# Fitting a minibinder to a bacterial carbonic anhydrase

A tryptophan stands out from a β-strand of our target, a bacterial carbonic anhydrase, and the first helix of a 63-residue minibinder lies across its ring.

The target sequence: MNCLSVLQYAVEILSVKHIIVCGHYGCGGVRAALNNREYGLIDNWLRNIKDVAQTNKQELKLIENDQARVDRLCELNVIQQVANVCYTSIVQNAWRRRQPLAVHGWIYGINNGILKDLKVDVHDQAQIPKIYRFPVSDE

The starting binder: MSKEKLMKFVEKVINKLFKESNLKEYLERGLPYQYVIEFKDGDDIKFIFIYFPGLLLIFFYDD

Folding the sequences together gives this model.
Amino acid sequence: MNCLSVLQYAVEILSVKHIIVCGHYGCGGVRAALNNREYGLIDNWLRNIKDVAQTNKQELKLIENDQARVDRLCELNVIQQVANVCYTSIVQNAWRRRQPLAVHGWIYGINNGILKDLKVDVHDQAQIPKIYRFPVSDE
Amino acid sequence: MSKEKLMKFVEKVINKLFKESNLKEYLERGLPYQYVIEFKDGDDIKFIFIYFPGLLLIFFYDD
């Protein structure tokens, strides 16, 4: 089952009101993406995380502590994936038909059990950049 | 349901799954596979989890 099929079912059939993109701290995969040469080579999703790291390299390089840098990349990955979910036609069409739907970006602390709000909620097509909005007949 | 209530509910569910399953190990290892969990409160399905390495995608619906 691919992610788009589940997204489509949840939004179009189940009419869910909330989509939660939830990352977590303490992720070995995110650490591996930052240390690429030691962990190699098997991971298509690690390429997406490396893109997030590259896009945000100026912010990340200011963080001196390695664990804090990994944790921030976990957060930035959630923020990017919230954007990606919102850019799908599935989610945008739901908003155009006035279906109540909010996309949330949260992050979970594996070691403390605390869920943190990254404050990137989106509930309306107008909140995404115009270049990503799918055109619809304005007539 | 308010966002604050939803967050507390989801937090409670994730913490319960950590006690009752291998979800914590999967998240720590960053295993490269999808995992779909339906979570029920009583007989009602409350949400669907999709696990990705480093990310959970959660769909919440009321019945």
């Amino acid at each position: 089952m691919n992610c788009l099929s589940v997204l489509q079912y949840a939004v179009e059939i189940l009419s869910v009101k909330h989509i939660i993109v939830c990352g977590h701290y303490g992720c070995g995969g995110v650490r591996a993406a930052l240390n690429n040469r030691e962990y190699g080579l098997i991971d298509n999703w690690l390429r997406n995380i490396k893109d997030v790291a590259q896009t945000n390299k100026q912010e990340l390089k200011l963080i001196e502590n390695d664990q804090a840098r990994v944790d921030r990349l976990c957060e930035l990955n959630v923020i990017q994936q919230v954007a990606n979910v919102c850019y799908t036609s599935i989610v945008q069409n739901a908003w155009r038909r006035r279906q109540p739907l909010a996309v949330h970006g949260w992050i979970y602390g594996i070691n403390n059990g605390i869920l943190k709000d990254l404050k990137v909620d989106v509930h309306d097509q107008a909140q995404i950049p115009k270049i990503y909005r799918f055109p619809v007949s304005d007539e | 349901m308010s966002k604050e209530k939803l967050m507390k509910f989801v937090e409670k569910v994730i913490n319960k799954l950590f006690k009752e399953s291998n979800l914590k190990e999967y998240l720590e290892r960053g295993l490269p596979y999808q995992y779909v969990i339906e979570f029920k409160d009583g007989d009602d399905i409350k949400f669907i989890f999709i696990y990705f390495p480093g990310l959970l995608l959660i769909f919440f619906y009321d019945d």

That tryptophan is the target's Trp106, covered by binder residues Lys3, Leu6, Met7 and Val10. Nearby, the binder's third strand forms backbone hydrogen bonds with target His18, Ile20 and Cys22.

Every structure and every verdict on binding here is computed rather than measured. We compare each trial with the working design, the best so far, and all substitutions are in the binder.

## Trial 1

We begin with Gln34Asn + Phe52Tyr. Gln34, in the first strand, grazes target Met1, while Phe52, in the second, rests on target Cys3. The pair is predicted to be neutral, so we keep the starting design. Neither new residue holds a steady contact, which suggests that the old contacts contribute little.

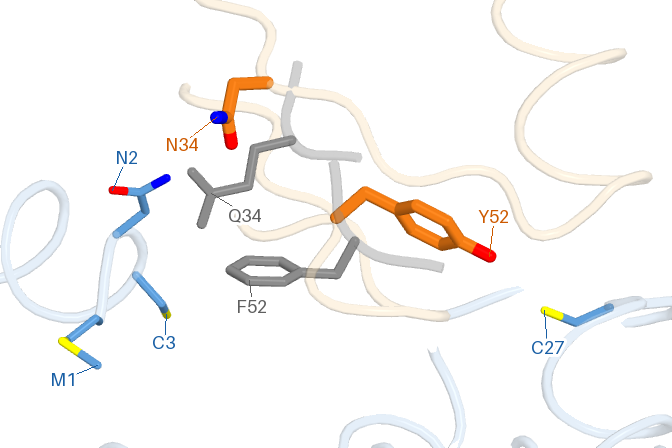
Phe52Tyr and Gln34Asn near target Met1 and Cys3, with old side chains gray, new ones orange and target residues blue. The close-ups each come from a single predicted structure, whose polar contacts are dashed; the description keeps to bonds found in a majority of the models.

## Trial 2

Leu55Ile alters a third-strand residue nestled against target Val21, Val78 and Gln81. It ranks about the same and is set aside. Isoleucine reaches the same partners, so this patch seems to accept either branched shape. Elsewhere, binder Lys24 leaves target Ile110.

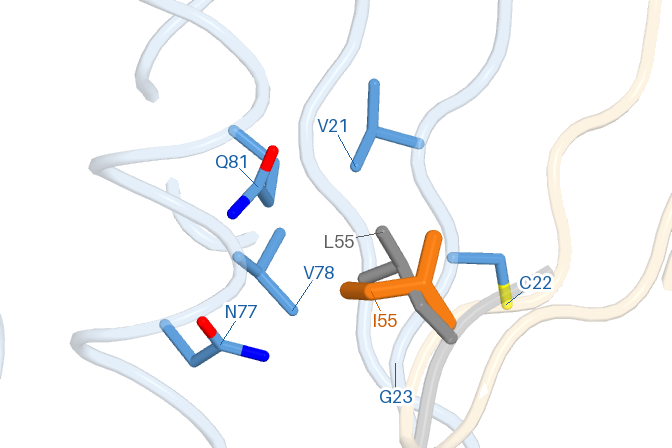
Leu55Ile beside target Val21, Val78 and Gln81.

## Trial 3

Pro53Lys replaces a loop proline lying against target Trp45. The calculation has no preference, and proline stays. Lysine keeps the packing and adds a backbone hydrogen bond to Trp45, but binder Glu28 loses its backbone bond to target Gly28. Gain and loss may cancel.

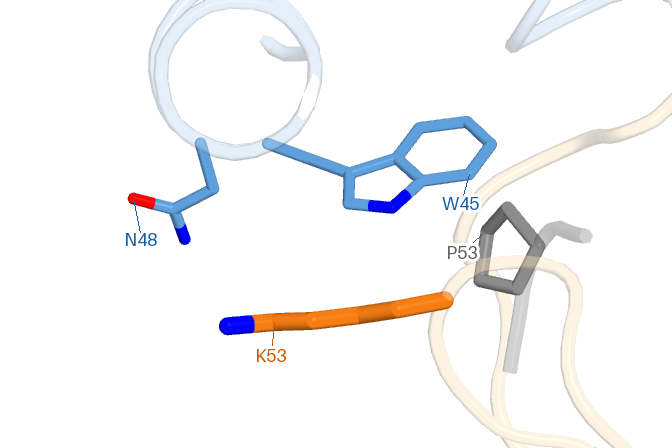
Pro53Lys with target Trp45 and Asn48.

## Trial 4

Next comes Leu27Met + Phe60Gln. Leu27, in the second helix, touches target His24 and Ile110, and Phe60, in the third strand, pairs with and leans on target His18. The calculation favors this variant, which becomes the working design.

Met27 keeps only His24. Gln60 retains His18 and extends the backbone pairing to target Lys17, while binder Tyr51 gains a hydrogen bond to His24. The added bonds may explain the gain, though we cannot credit either substitution alone.

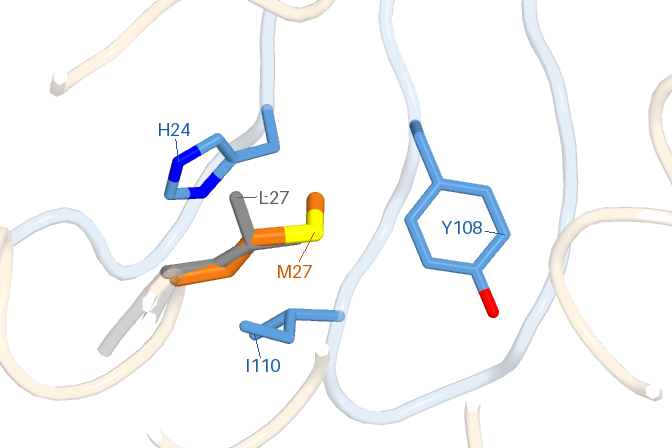
Leu27Met near target His24, Tyr108 and Ile110.

## Trial 5

In Ile14Leu + Phe59Ala, the first-helix isoleucine touches target Tyr108, and the third-strand phenylalanine sits among target Val6, Leu7, Ala10, Val16 and Ile19. We expect a weaker binder from the result, and drop it. Leu14 still meets Tyr108, but Ala59 reaches only Val16. Leaving a hydrophobic pocket largely empty is the likelier cause.

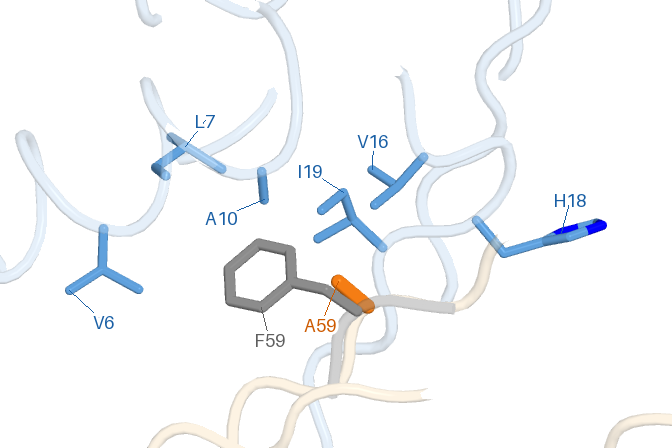
Phe59Ala among target Val6, Leu7, Ala10, Val16 and Ile19.

## Trial 6

Pro32Ala changes a loop residue with no lasting target contact. The predicted effect is neutral, and we keep proline. Alanine finds no partner either, and the loop apparently manages without proline's rigidity.

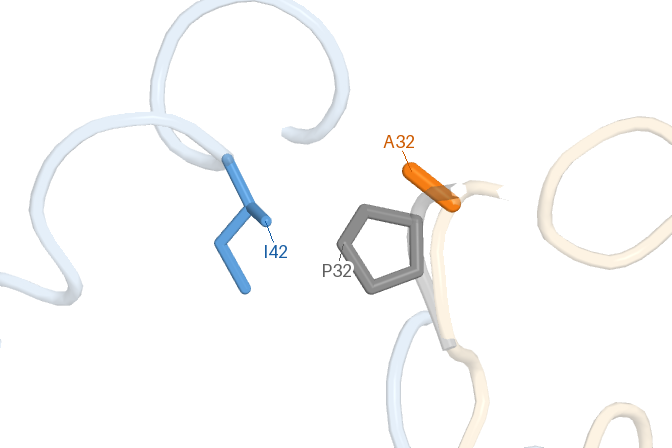
Pro32Ala with target Ile42.

## Trial 7

Gly30Asn + Pro53Lys involves two loop positions. Gly30 skims target Cys27, Gly28 and Gly29, while Pro53 now has both packing and a backbone hydrogen bond with target Trp45. The combination ranks higher, and we carry both forward.

Lys53 preserves proline's contacts, Asn30 joins it against Trp45, and binder Asn15 regains packing with target Gly113. Since Pro53Lys alone is neutral in an earlier design, Asn30 is the likelier contributor, although the two may cooperate.

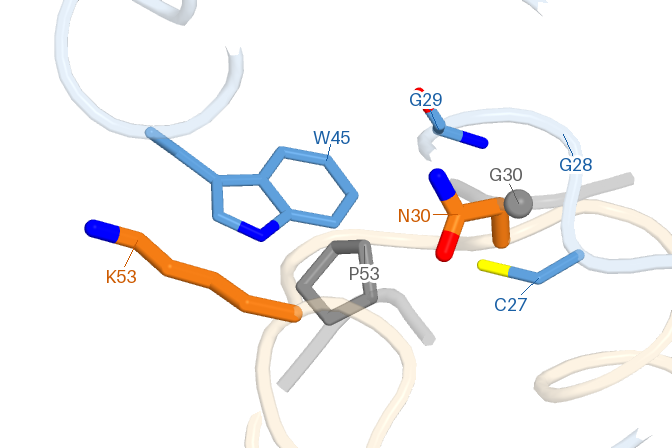
Gly30Asn and Pro53Lys around target Cys27, Gly28, Gly29 and Trp45.

## Trial 8

Now consider Glu11Ala + Leu56Lys. Glu11, in the first helix, lies against target Ile114 and Leu115 and hydrogen-bonds to the latter's backbone. Leu56, in the third strand, pairs with and touches target Cys22. This is computed to be strongly unfavorable, and we discard it.

Ala11 keeps only its packing with Leu115. Lys56 retains the Cys22 contacts, but binder Tyr51 loses hold of target His24. Burying a charge is costly, so lysine in the paired strand may be responsible, though its effect is not isolated.

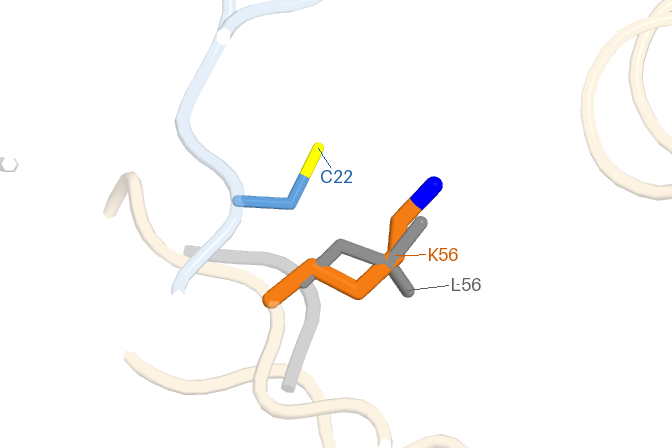
Leu56Lys beside target Cys22.

## Trial 9

Asn15Ala removes a first-helix amide that hydrogen-bonds to target Tyr108 and the backbone of target Gly113. The ranking hardly moves, so Asn15 stays. Alanine makes no steady contact. Perhaps those bonds only just repay the cost of displacing water.

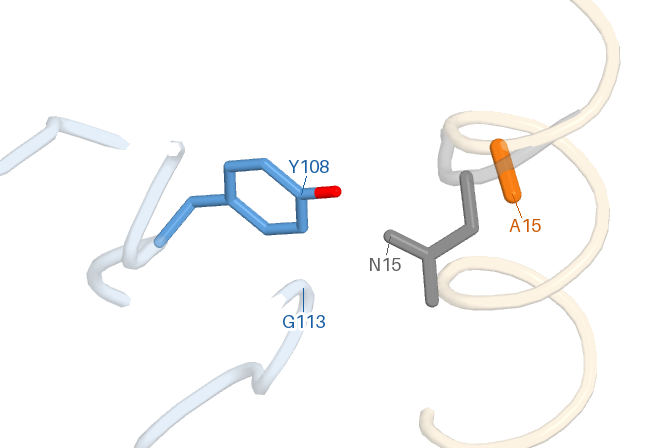
Asn15Ala near target Tyr108 and Gly113.

## Trial 10

Leu57Tyr changes a third-strand residue touching target Val21. It is predicted to be beneficial and enters the working design. Tyrosine keeps Val21 and also reaches target Gln81, with both packing and a hydrogen bond. A ring with a polar tip plausibly suits this pairing of a hydrocarbon neighbor and an amide.

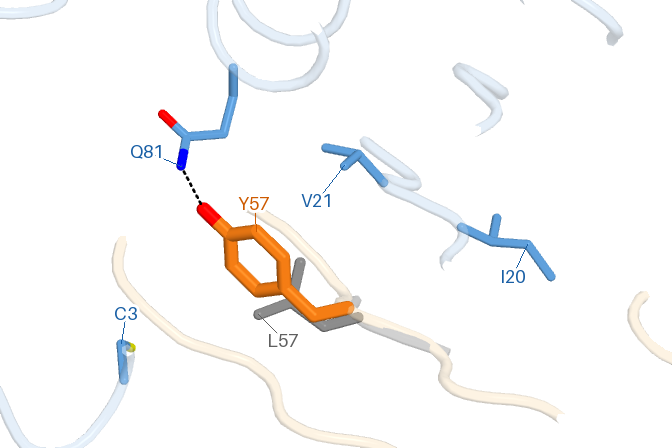
Leu57Tyr with target Val21 and Gln81.

## Trial 11

Ile50Val shortens a second-strand side chain resting on target Val6. The calculation is indifferent, and we retain isoleucine. Valine only brushes Val6, while binder Tyr57 and Phe59 pick up target Cys3 and Leu7, respectively, which may compensate.

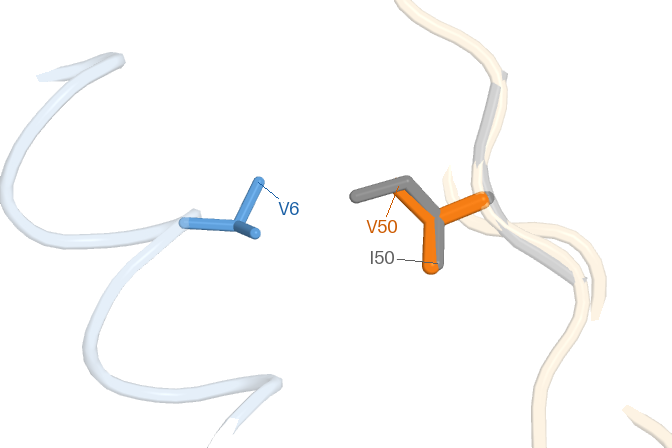
Ile50Val beside target Val6.

## Trial 12

Take Phe18Val + Gln34Ile. Phe18, in the first helix, spans target Tyr108 and Ile110, while Gln34 has no steady partner. The variant ranks level with the working design and is not adopted.

Val18 keeps only Tyr108, and Ile34 stays unengaged. Binder Met27 now touches Ile110, possibly covering for the missing ring, while binder Ile50 slips off target Val6.

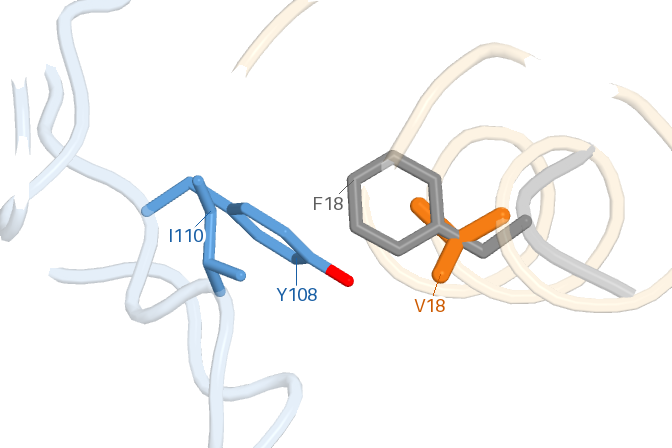
Phe18Val near target Tyr108 and Ile110.

## Trial 13

Glu11Asn + Asn30Ile revisits the glutamate on target Ile114 and Leu115. Asn30 currently touches target Trp45 and hydrogen-bonds to the backbone of target Gly28 and Gly29. The pair is disfavored by the calculation and left behind.

Asn11 keeps glutamate's contacts and adds a bond to the backbone of target Gly113. Ile30 trades its predecessor's bonds and Trp45 for packing against target Gly28, Ala32, Tyr39 and Ile42, and binder Tyr57 loses its packing with target Gln81. The glycine backbone may prefer a polar partner, but Asn11 could share the blame.

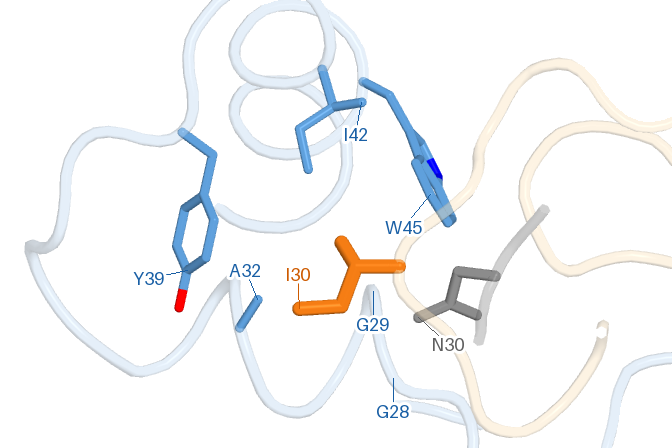
Asn30Ile, with the old binder overlaid on the new pose, among target Gly28, Gly29, Ala32, Tyr39, Ile42 and Trp45.

## Trial 14

Lys3Glu + Glu11Val alters two first-helix charges. Lys3 forms salt bridges with target Asp117 and Asp121, and Glu11 holds target Ile114 and Leu115. The change is computed to be neutral, and the working design stands.

Glu3 hydrogen-bonds to target Trp106 but sits near both like-charged aspartates. Val11 merely touches Leu115. Binder Met27 gains target Ile110, and binder Asn15 loses its bond to target Gly113. These contacts do not readily explain the tolerance.

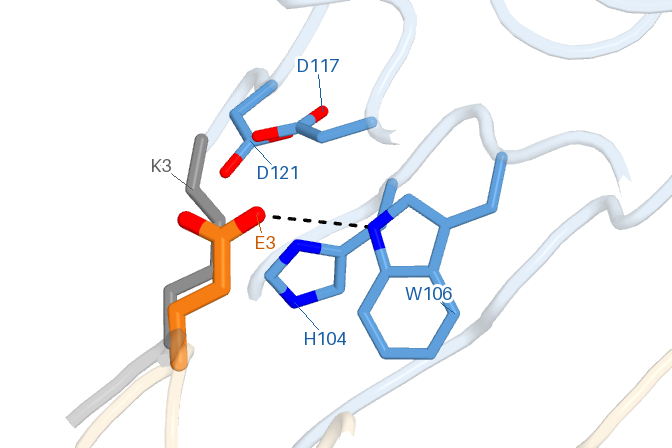
Lys3Glu near target Trp106, Asp117 and Asp121.

## Trial 15

With Val10Gln + Tyr61Trp, we change a first-helix valine on target Trp106 and Leu115, and a third-strand tyrosine on target Leu14 and Val16. The variant ranks far lower and is dropped.

Trp61 keeps the same partners, while Gln10 retains only Trp106. New packing elsewhere, including binder Ile14 against Leu115, does not rescue it. A polar amide in a hydrophobic seam is a plausible cause, though tryptophan's bulk may also matter.

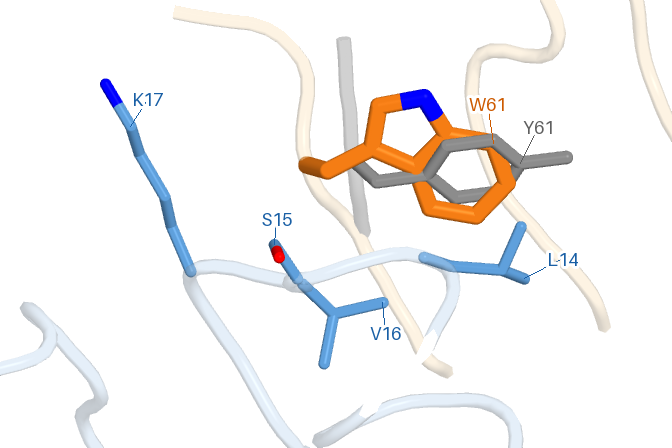
Tyr61Trp beside target Leu14 and Val16.

## Trial 16

Lys3Leu + Met7Asp replaces the lysine bridging target Asp117 and Asp121, and a first-helix methionine stretched over target Trp106, Leu115, Lys116 and Asp117. Together they are predicted to be deleterious, so neither is kept.

Leu3 touches target His104, and Asp7 reaches only Trp106. Because losing the salt bridges is tolerated in trial 14, suspicion falls on Asp7, a short acid on a largely hydrophobic surface near Asp117.

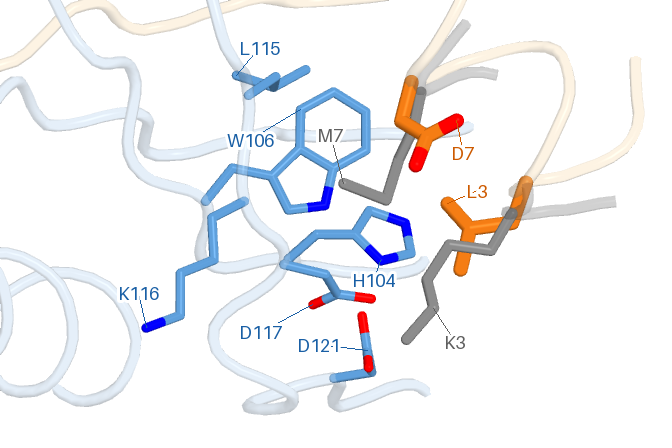
Lys3Leu and Met7Asp near target His104, Trp106, Leu115, Asp117 and Asp121.

## Trial 17

In Gly54Trp + Phe59Leu, the loop glycine grazes target Gly23, His24, Cys27 and Trp45, and Phe59 contacts target Val6, Ala10, Val16 and Ile19. The pair ranks about the same and is not carried forward.

Trp54 spreads over target Cys27, Gly29, Ile42, Trp45, Leu46 and Ile49, while Leu59 keeps only Ala10 and Ile19. The binder's loop contacts rearrange, with Asn30 and Lys53 each losing a hydrogen bond. The new packing may simply offset these losses.

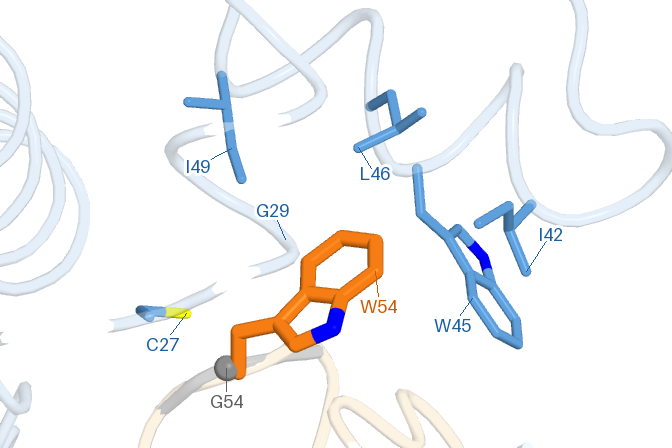
Gly54Trp among target Cys27, Gly29, Ile42, Trp45, Leu46 and Ile49.

## What this target wants

The best design comes from trial 10 and carries Leu27Met + Gly30Asn + Pro53Lys + Leu57Tyr + Phe60Gln. It ranks far higher than the start, and its interface is predicted with confidence.

Its sequence: MSKEKLMKFVEKVINKLFKESNLKEYMERNLPYQYVIEFKDGDDIKFIFIYFKGLLYIFQYDD

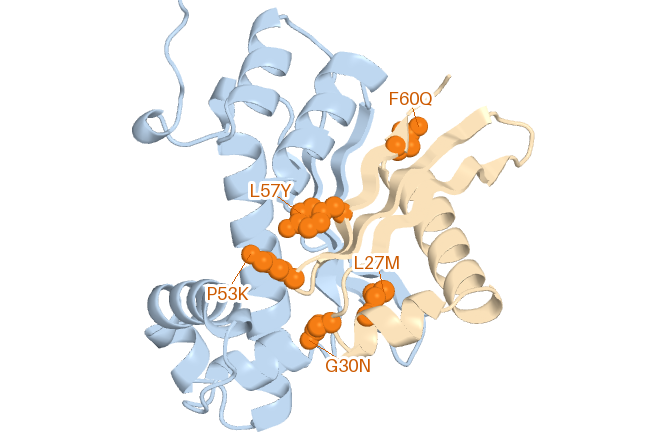
The final complex, with the target pale blue, the binder pale orange and side chains that differ from the start as orange spheres.

The predictions favor a binder strand whose positions 56, 58 and 60 pair with the target's backbone from Lys17 to Cys22. Along it, they favor leucine or isoleucine at 55, tyrosine at 57 to reach target Gln81, and a sizeable hydrophobic residue at 59. Binder Gln60 is favored together with Met27, as is Asn30 with Lys53 around target Trp45.

On the first helix, they appear to favor nonpolar side chains at 7 and 10, covering target Trp106 and Leu115. The salt bridges at binder position 3 and the hydrogen bonds at 15 seem dispensable.

The things to avoid are inferred from paired substitutions, so they remain tentative: charge at binder positions 7 or 56, a polar residue at 10, a hydrophobic replacement for Asn30, and a side chain at 59 as small as alanine.